Engineer: Which surface does the binder cover on this tail fiber domain-containing protein from Actinomycetes?

The target sequence is: MRGGRPIPVGANEVLERLATLPVSVWTYRFDHDSVRHMGPMAQDFAATFGLGSSDRTIALVDANGVCMASIQALNRRLVEVEAEVARLRAAQQEEDSNSGHVE

The starting nanobody is: EVQLQASGGGFVQPGGSLRLSCAASGAEFGIGLMGWFRQAPGKEREFVSAIYADGSGRHYYADSVKGRFTISRDNSKNTVYLQMNSLRAEDTATYYCAWEVPSSDGDGYEYWGQGTQVTVSS

The two are predicted to dock like this:
Amino acid sequence: MRGGRPIPVGANEVLERLATLPVSVWTYRFDHDSVRHMGPMAQDFAATFGLGSSDRTIALVDANGVCMASIQALNRRLVEVEAEVARLRAAQQEEDSNSGHVE
Amino acid sequence: EVQLQASGGGFVQPGGSLRLSCAASGAEFGIGLMGWFRQAPGKEREFVSAIYADGSGRHYYADSVKGRFTISRDNSKNTVYLQMNSLRAEDTATYYCAWEVPSSDGDGYEYWGQGTQVTVSS
């Protein structure tokens, strides 16, 4: 029974949830209307990820962590797409060689 | 539960100084805007100063206190301060600290501390 040890994160799941998170432009009520910010609402963030000590706050470490995990998932997806492109190009060259067969 | 506690008020002569503190418990300061407001008897609550909770250090003041008041934050103590110098009789009020978080509720989520009284009188 070890408390406090890290638990691995499912980065693809984080990315999938992030894709559903509403992101908006908003202003603070006791600030100038001309000062705009972009990001999620606290309730939406909490409902999407279940992170933080309250469903009415957003911890900076959690917002950053979600972004980091999502970037990792996106990078892995990019690497997979690049590998698939390379495979398809190799198959095309093989097909071209076979089609250009001479006797 | 998030709670804010304002402290540091008192009696002071004109020209004197006071330092107010606003400590948060139940969550670390995160995304949001930290502010000080004040309300004198018979008047509407008015903005005094604000500082961003994102660590940028961006801050601003109402014109009436600019140059006399300084807002600051101690990340290690989860606390925001308001240093009030060159105090005047018109600064007499109950001072409240607040933390505004982006929220989809109609009024948004604003956490308010209990007020601390500042009285500037000869």
């Amino acid at each position: 029974m070890r408390g406090g040890r890290p638990i691995p994160v499912g980065a693809n799941e984080v990315l999938e949830r992030l894709a559903t998170l509403p992101v908006s432009v908003w202003t603070y009520r006791f600030d100038h209307d001309s000062v705009r910010h972009m990001g999620p609402m606290a309730q939406d963030f909490a409902a999407t990820f279940g992170l933080g000590s309250s469903d009415r706050t957003i911890a900076l470490v959690d917002a950053n962590g979600v972004c980091m995990a999502s970037i990792q998932a996106l990078n892995r997806r990019l690497v997979e797409v690049e590998a698939e492109v390379a495979r398809l190009r190799a198959a095309q060259q093989e097909e071209d060689s076979n089609s250009g067969h001479v006797e | 539960e998030v709670q804010l506690q304002a402290s540091g008020g008192g009696f002071v002569q004109p020209g004197g100084s006071l330092r107010l503190s606003c400590a948060a418990s139940g969550a670390e300061f995160g995304i949001g805007l930290m502010g000080w407001f004040r309300q004198a008897p018979g008047k509407e609550r008015e903005f005094v100063s604000a500082i961003y909770a994102d660590g940028s250090g961006r801050h601003y003041y109402a014109d009436s206190v600019k140059g006399r008041f300084t807002i600051s934050r101690d990340n290690s103590k989860n606390t925001v301060y308001l240093q009030m110098n060159s105090l005047r009789a018109e600064d007499t009020a109950t001072y409240y600290c607040a933390w505004e978080v982006p929220s989809s509720d109609g009024d948004g989520y604003e956490y308010w501390g209990q007020g601390t009284q500042v009285t500037v009188s000869s």

Analyst: A patch made mostly of loops, with some strand and helix. All structures and outcomes here are computed rather than measured. Numbering runs sequentially along each chain, without an antibody scheme.

Engineer: What happens with G to A at position 32 in CDR1 and E to D at position 110 in CDR3?

Analyst: The pair comes out ahead in the prediction and becomes the parent sequence, the best design so far. The start has no reliable placement. Now the backbone of A32 hydrogen-bonds to target Y28, while D110 forms a salt bridge with target R29 and rests against target F30. Neither swap can take the credit alone.

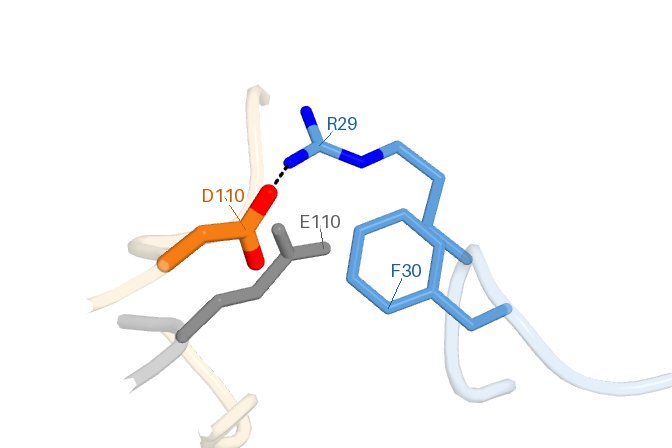
E to D at position 110 beside target R29 and F30, with old side chains gray, new ones orange and target residues blue. Only one of the repeated predictions is pictured each time, with dashes for its possible hydrogen bonds; the text counts only contacts that most of the models share.

Engineer: Next, L to I at position 33 in CDR1, with S to R at position 104 in CDR3?

Analyst: That scores level, so the parent stays. Isoleucine keeps leucine's contacts with target Y28 and F30. R104 adds a salt bridge to target D44 but loses serine's backbone hydrogen bond to target Q43, perhaps an even trade.

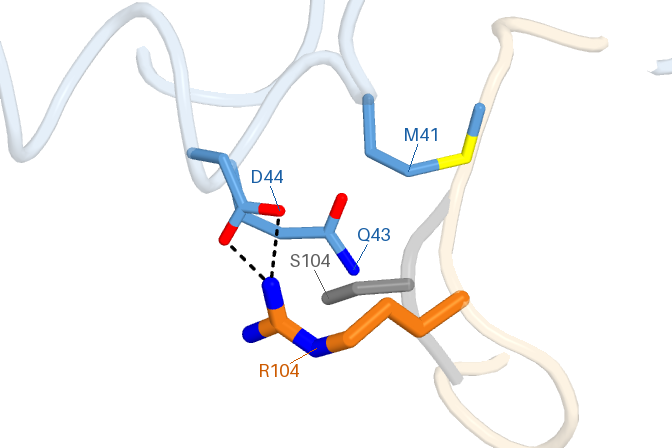
S to R at position 104, with target M41, Q43 and D44.

Engineer: And G to T at position 26 in CDR1, with S to N at position 103 in CDR3?

Analyst: The ranking is essentially unchanged, and neither is kept. Binder position 26 only grazes target S53 either way. N103 gives up serine's hydrogen bond to target Q43, suggesting that bond is dispensable.

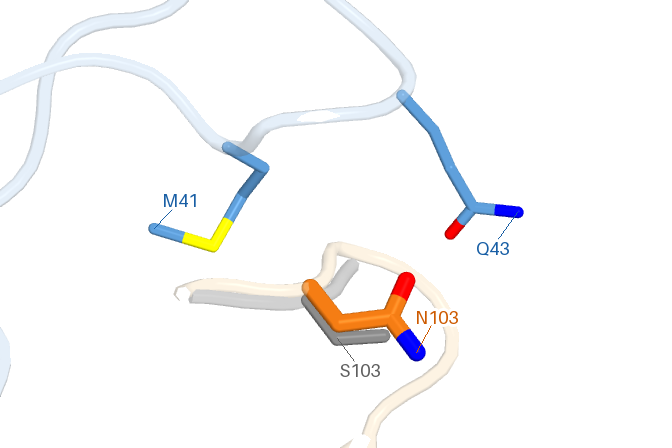
S to N at position 103, with target M41 and Q43.

Engineer: What about I to Y at position 31 and L to I at 33 in CDR1, plus A to L at 53 in CDR2?

Analyst: This step ranks worse, and its placement is uncertain. The parent's I31 nestles against target W26, I58 and L60, where tyrosine may be too bulky, though the swap isn't isolated. Binder A53 has no consistent contact to lose.

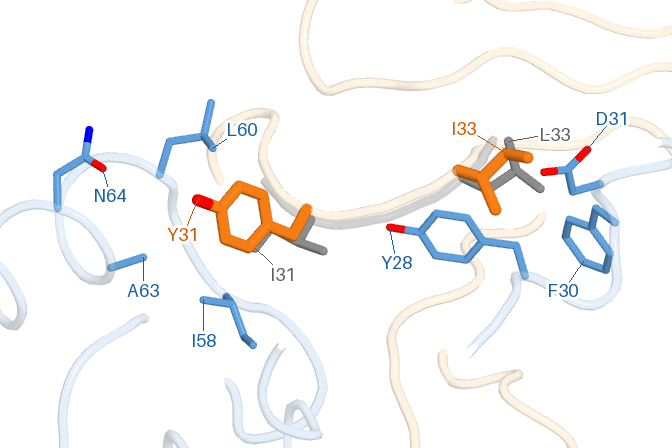
I to Y at position 31 and L to I at 33, near target Y28, F30, I58 and L60.

Engineer: Take G to N at position 26, Y to L at 52 in CDR2, and S to T at 104.

Analyst: That is expected to be a much weaker binder, with no dependable docking. The parent's Y52 lies against target Y28 and H37 and hydrogen-bonds to target D31 and H37. Leucine lacks both ring and hydroxyl, making it the likeliest culprit.

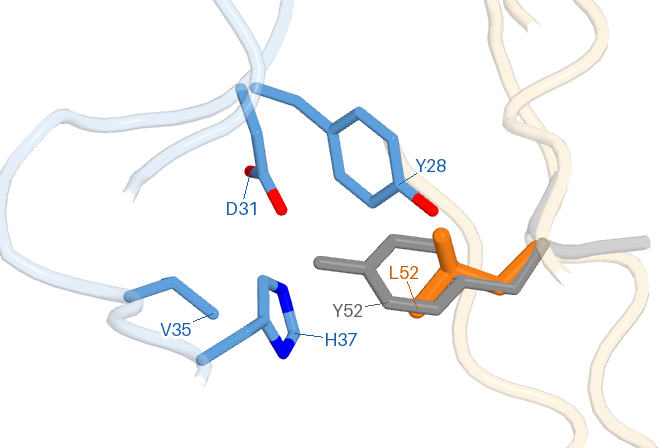
Y to L at position 52, laid onto the earlier pose, with target Y28, D31, V35 and H37.

Engineer: How does Y to I at position 111 in CDR3 fare?

Analyst: It is superior by the score and joins the parent sequence. Isoleucine still touches target R56, without tyrosine's hydrogen bond. Binder framework residues Y60 and W112 now reach target F30, so the gain may come from a small shift in seating.

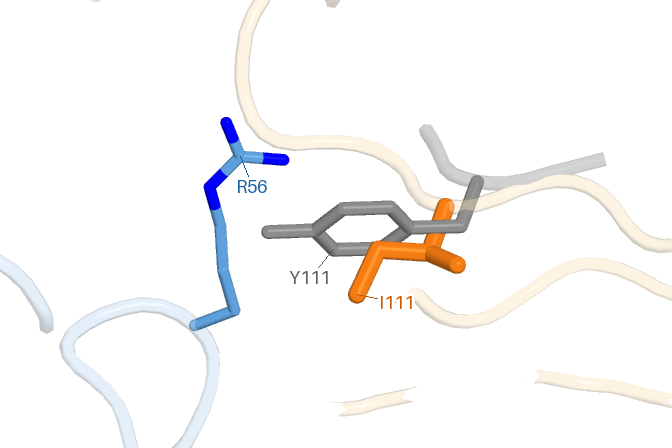
Y to I at position 111, beside target R56.

Engineer: And V to W at position 101 in CDR3?

Analyst: It falls far behind in the prediction. Valine sits against target A42 and R56, whereas the tryptophan variant finds no settled position. In this parent, the large ring may be hard to accommodate.

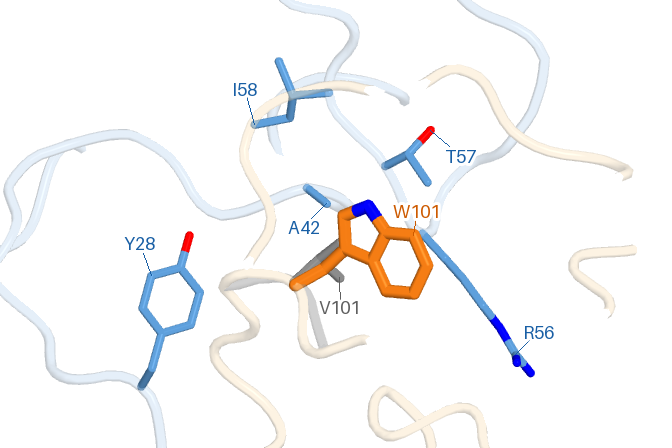
V to W at position 101, near target Y28, A42 and R56.

Engineer: What does L to A at position 33 do?

Analyst: It scores below the parent. Alanine still touches target Y28 and F30, but the binder's contacts around F30 rearrange, and binder R58 loses its salt bridge to target D31. A larger hydrophobic side chain probably holds that loop in register.

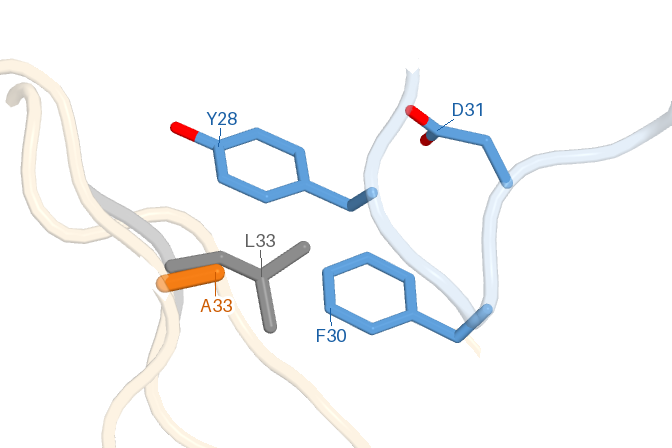
L to A at position 33, with target Y28, F30 and D31.

Engineer: Then F to W at position 29 in CDR1, with R to N at position 58 in CDR2?

Analyst: The pair ranks far worse and cannot be placed reliably. Binder F29 only brushes target A59 and L60, while binder R58 pairs with target D31 and leans on target V35. Losing that positive charge is a plausible cause, though tryptophan could also disturb CDR1.

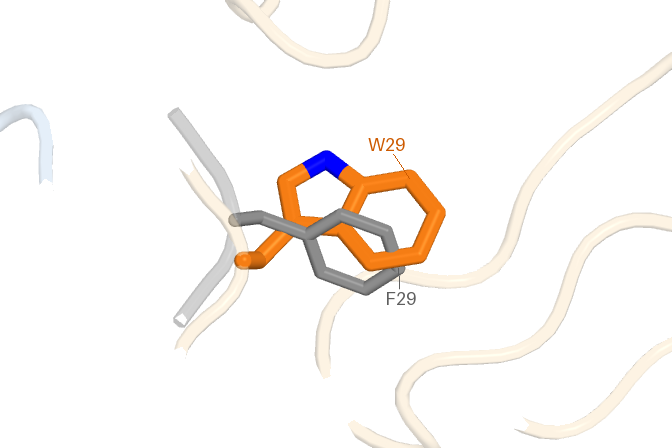
F to W at position 29, with no target residue close enough to draw.

Engineer: What about G to S at position 106 in CDR3?

Analyst: The score hardly moves, and the parent stands. Serine makes fuller contact with target R29 than glycine does, apparently to little benefit.

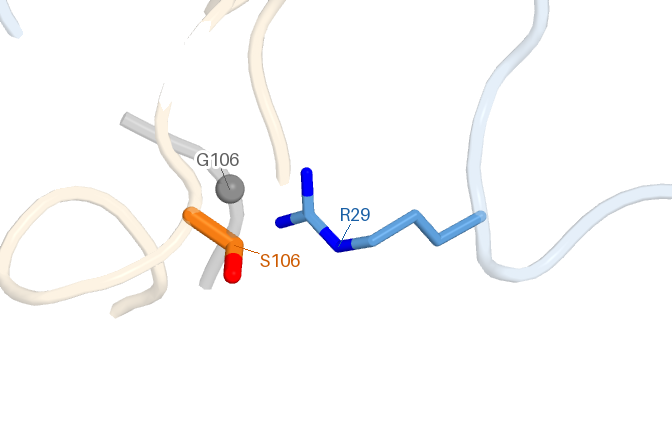
G to S at position 106, beside target R29.

Engineer: And Y to I at position 52, with S to T at position 103?

Analyst: That is far inferior by the score, with no clear binding position. Isoleucine cannot supply tyrosine's hydrogen bonds to target D31 and H37. Binder S103's bond to target Q43 seemed dispensable earlier, so suspicion falls on position 52.

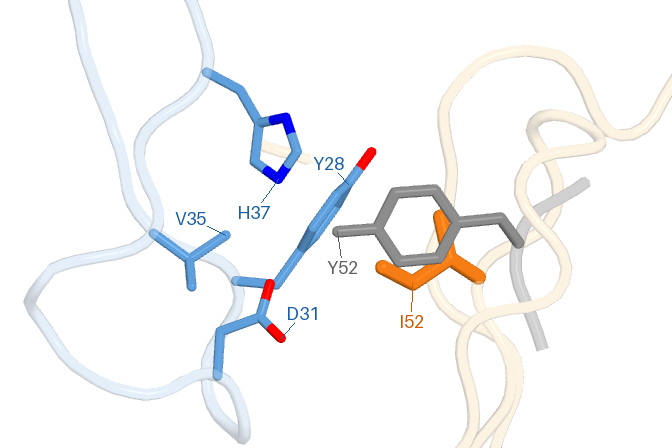
Y to I at position 52, with target Y28, D31, V35 and H37.

Engineer: Suppose L to I at position 33 and V to W at 101 come with D to S at 105 in CDR3.

Analyst: The prediction puts that far behind, without a trustworthy placement. The parent's D105 only skims target Q43, so its contacts explain little. The result resembles that of binder W101 alone.

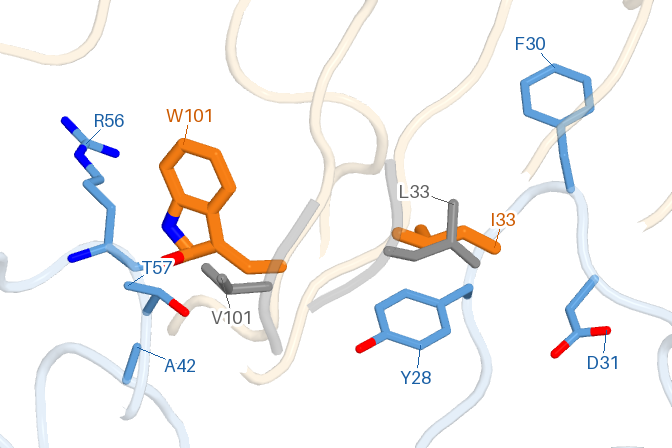
V to W at position 101 and L to I at 33, near target Y28, F30, A42 and R56.

Engineer: What about Y to T at position 52 by itself?

Analyst: A much weaker binder is predicted, and docking becomes uncertain. Threonine has a hydroxyl but is probably too short to reach target D31 and H37, and has no ring to lay against target Y28. This isolates the tyrosine's importance.

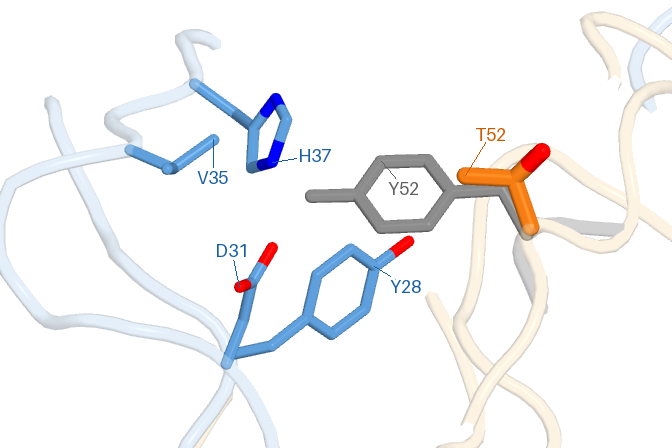
Y to T at position 52, laid onto the earlier pose, with target Y28, D31, V35 and H37.

Engineer: Consider I to Y at position 31, with G to Q at 106 and Y to R at 109 in CDR3.

Analyst: This step scores below the parent. Y31 keeps the backbone bond to target I58 but loses target W26, and Q106 gains a backbone hydrogen bond to target R29. Binder position 109 leaves target Q43, D55 and R56, bringing its new positive charge near target R29. That repulsion or the lost packing could be responsible.

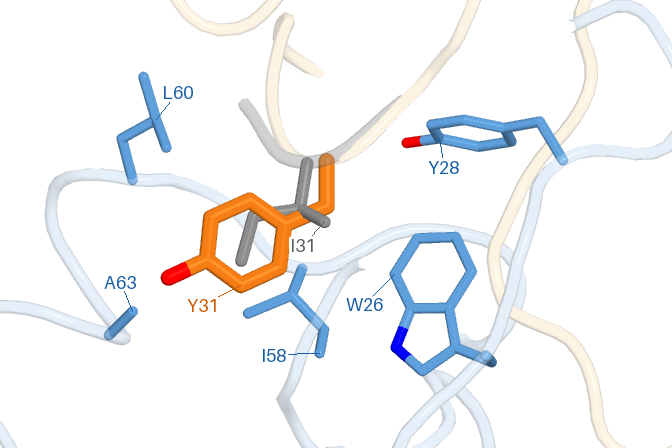
I to Y at position 31, near target W26, I58 and L60.

Engineer: How about P to V at position 102 in CDR3?

Analyst: It ranks far worse, leaving the binder's position unresolved. Proline fits against target W26 and M41 and makes a backbone hydrogen bond with target A42. Valine is also hydrophobic, so proline's rigidity probably matters.

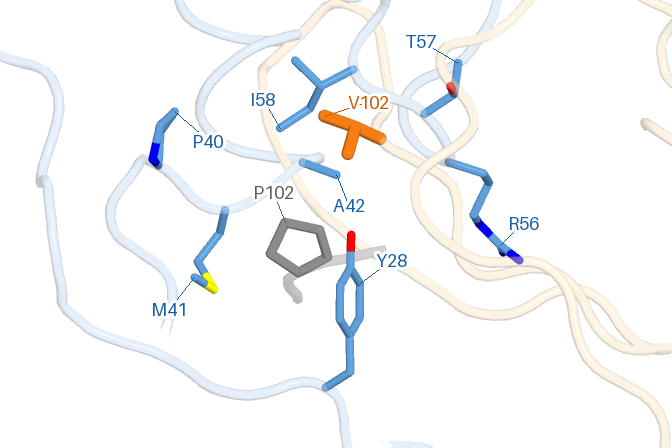
P to V at position 102, laid onto the earlier pose, near target M41 and A42.

Engineer: And L to I at position 33, A to L at 53 and V to W at 101 together?

Analyst: They come out far ahead in the prediction, and all enter the parent sequence. I33 and W101 keep their predecessors' partners, and L53 has no lasting target contact. Elsewhere, binder E28 and I31 gain backbone hydrogen bonds to target S53 and T57, respectively, while binder D110 loses its salt bridge. Each swap has appeared in a losing step, so the benefit seems to depend on the combination, for reasons the contacts leave unclear.

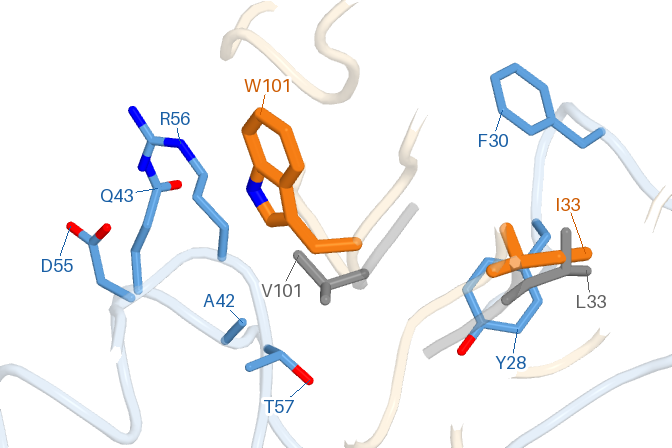
V to W at position 101 and L to I at 33, with target Y28, F30, A42 and R56.

Engineer: From there, W to G at position 101?

Analyst: Glycine is inferior by the score. Tryptophan presses against target A42 and R56, whereas glycine only grazes target Y28 and R56. The binder's salt bridge to target D31 also goes. In this parent, bulk here appears useful.

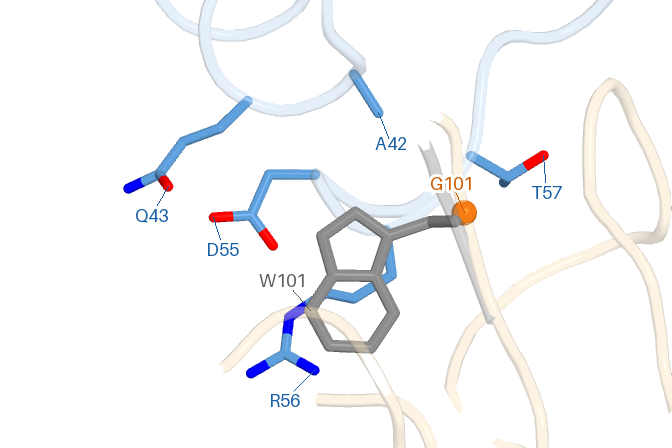
W to G at position 101, near target A42 and R56.

Engineer: And Y to W at position 109?

Analyst: That scores far below the parent, with no convincing placement. The tyrosine now rests against target R29, where a larger ring may not fit.

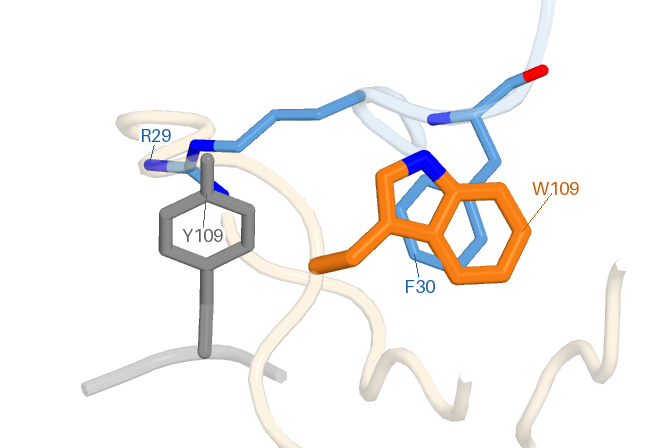
Y to W at position 109, laid onto the earlier pose, with target R29 and F30.

Engineer: Which design is best overall?

Analyst: The one carrying A32, I33, L53, W101, D110 and I111. It is expected to be a far stronger binder than the start, and its interface is modelled with confidence.

Its sequence is: EVQLQASGGGFVQPGGSLRLSCAASGAEFGIAIMGWFRQAPGKEREFVSAIYLDGSGRHYYADSVKGRFTISRDNSKNTVYLQMNSLRAEDTATYYCAWEWPSSDGDGYDIWGQGTQVTVSS

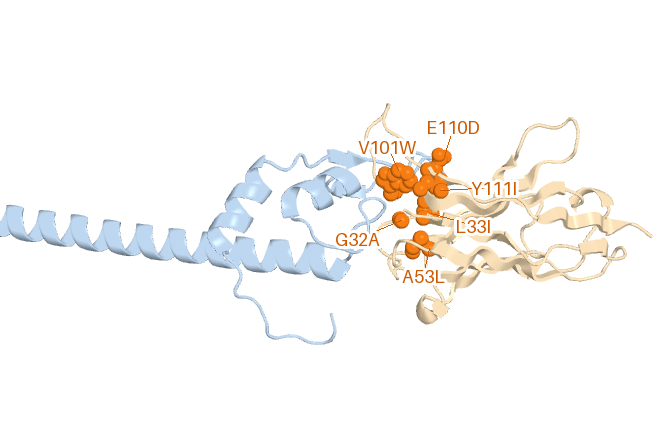
The final complex, with the target pale blue, the binder pale orange and side chains that differ from the start as orange spheres.

Engineer: So what does this target want from a binder?

Analyst: The predictions favor hydrophobic cover for target Y28 and F30, supplied by binder I33 with framework F37 and W112. Target D31 and H37 suit the ring and hydroxyl of binder Y52, with a positive charge at binder position 58. Target R29 suits acidic partners: binder E100 bonds to its backbone and binder D105 pairs with its charge. Target W26, M41, A42 and I58 are met by an aliphatic residue at binder position 31 and proline at 102, both also making backbone bonds.

In the binder, the predictions argue against replacing Y52 or P102, shrinking position 33 to alanine, or putting tryptophan at 109, and less certainly against tyrosine at 31 or arginine at 109. Tryptophan at 101 is favored only in the step that also brings I33 and L53.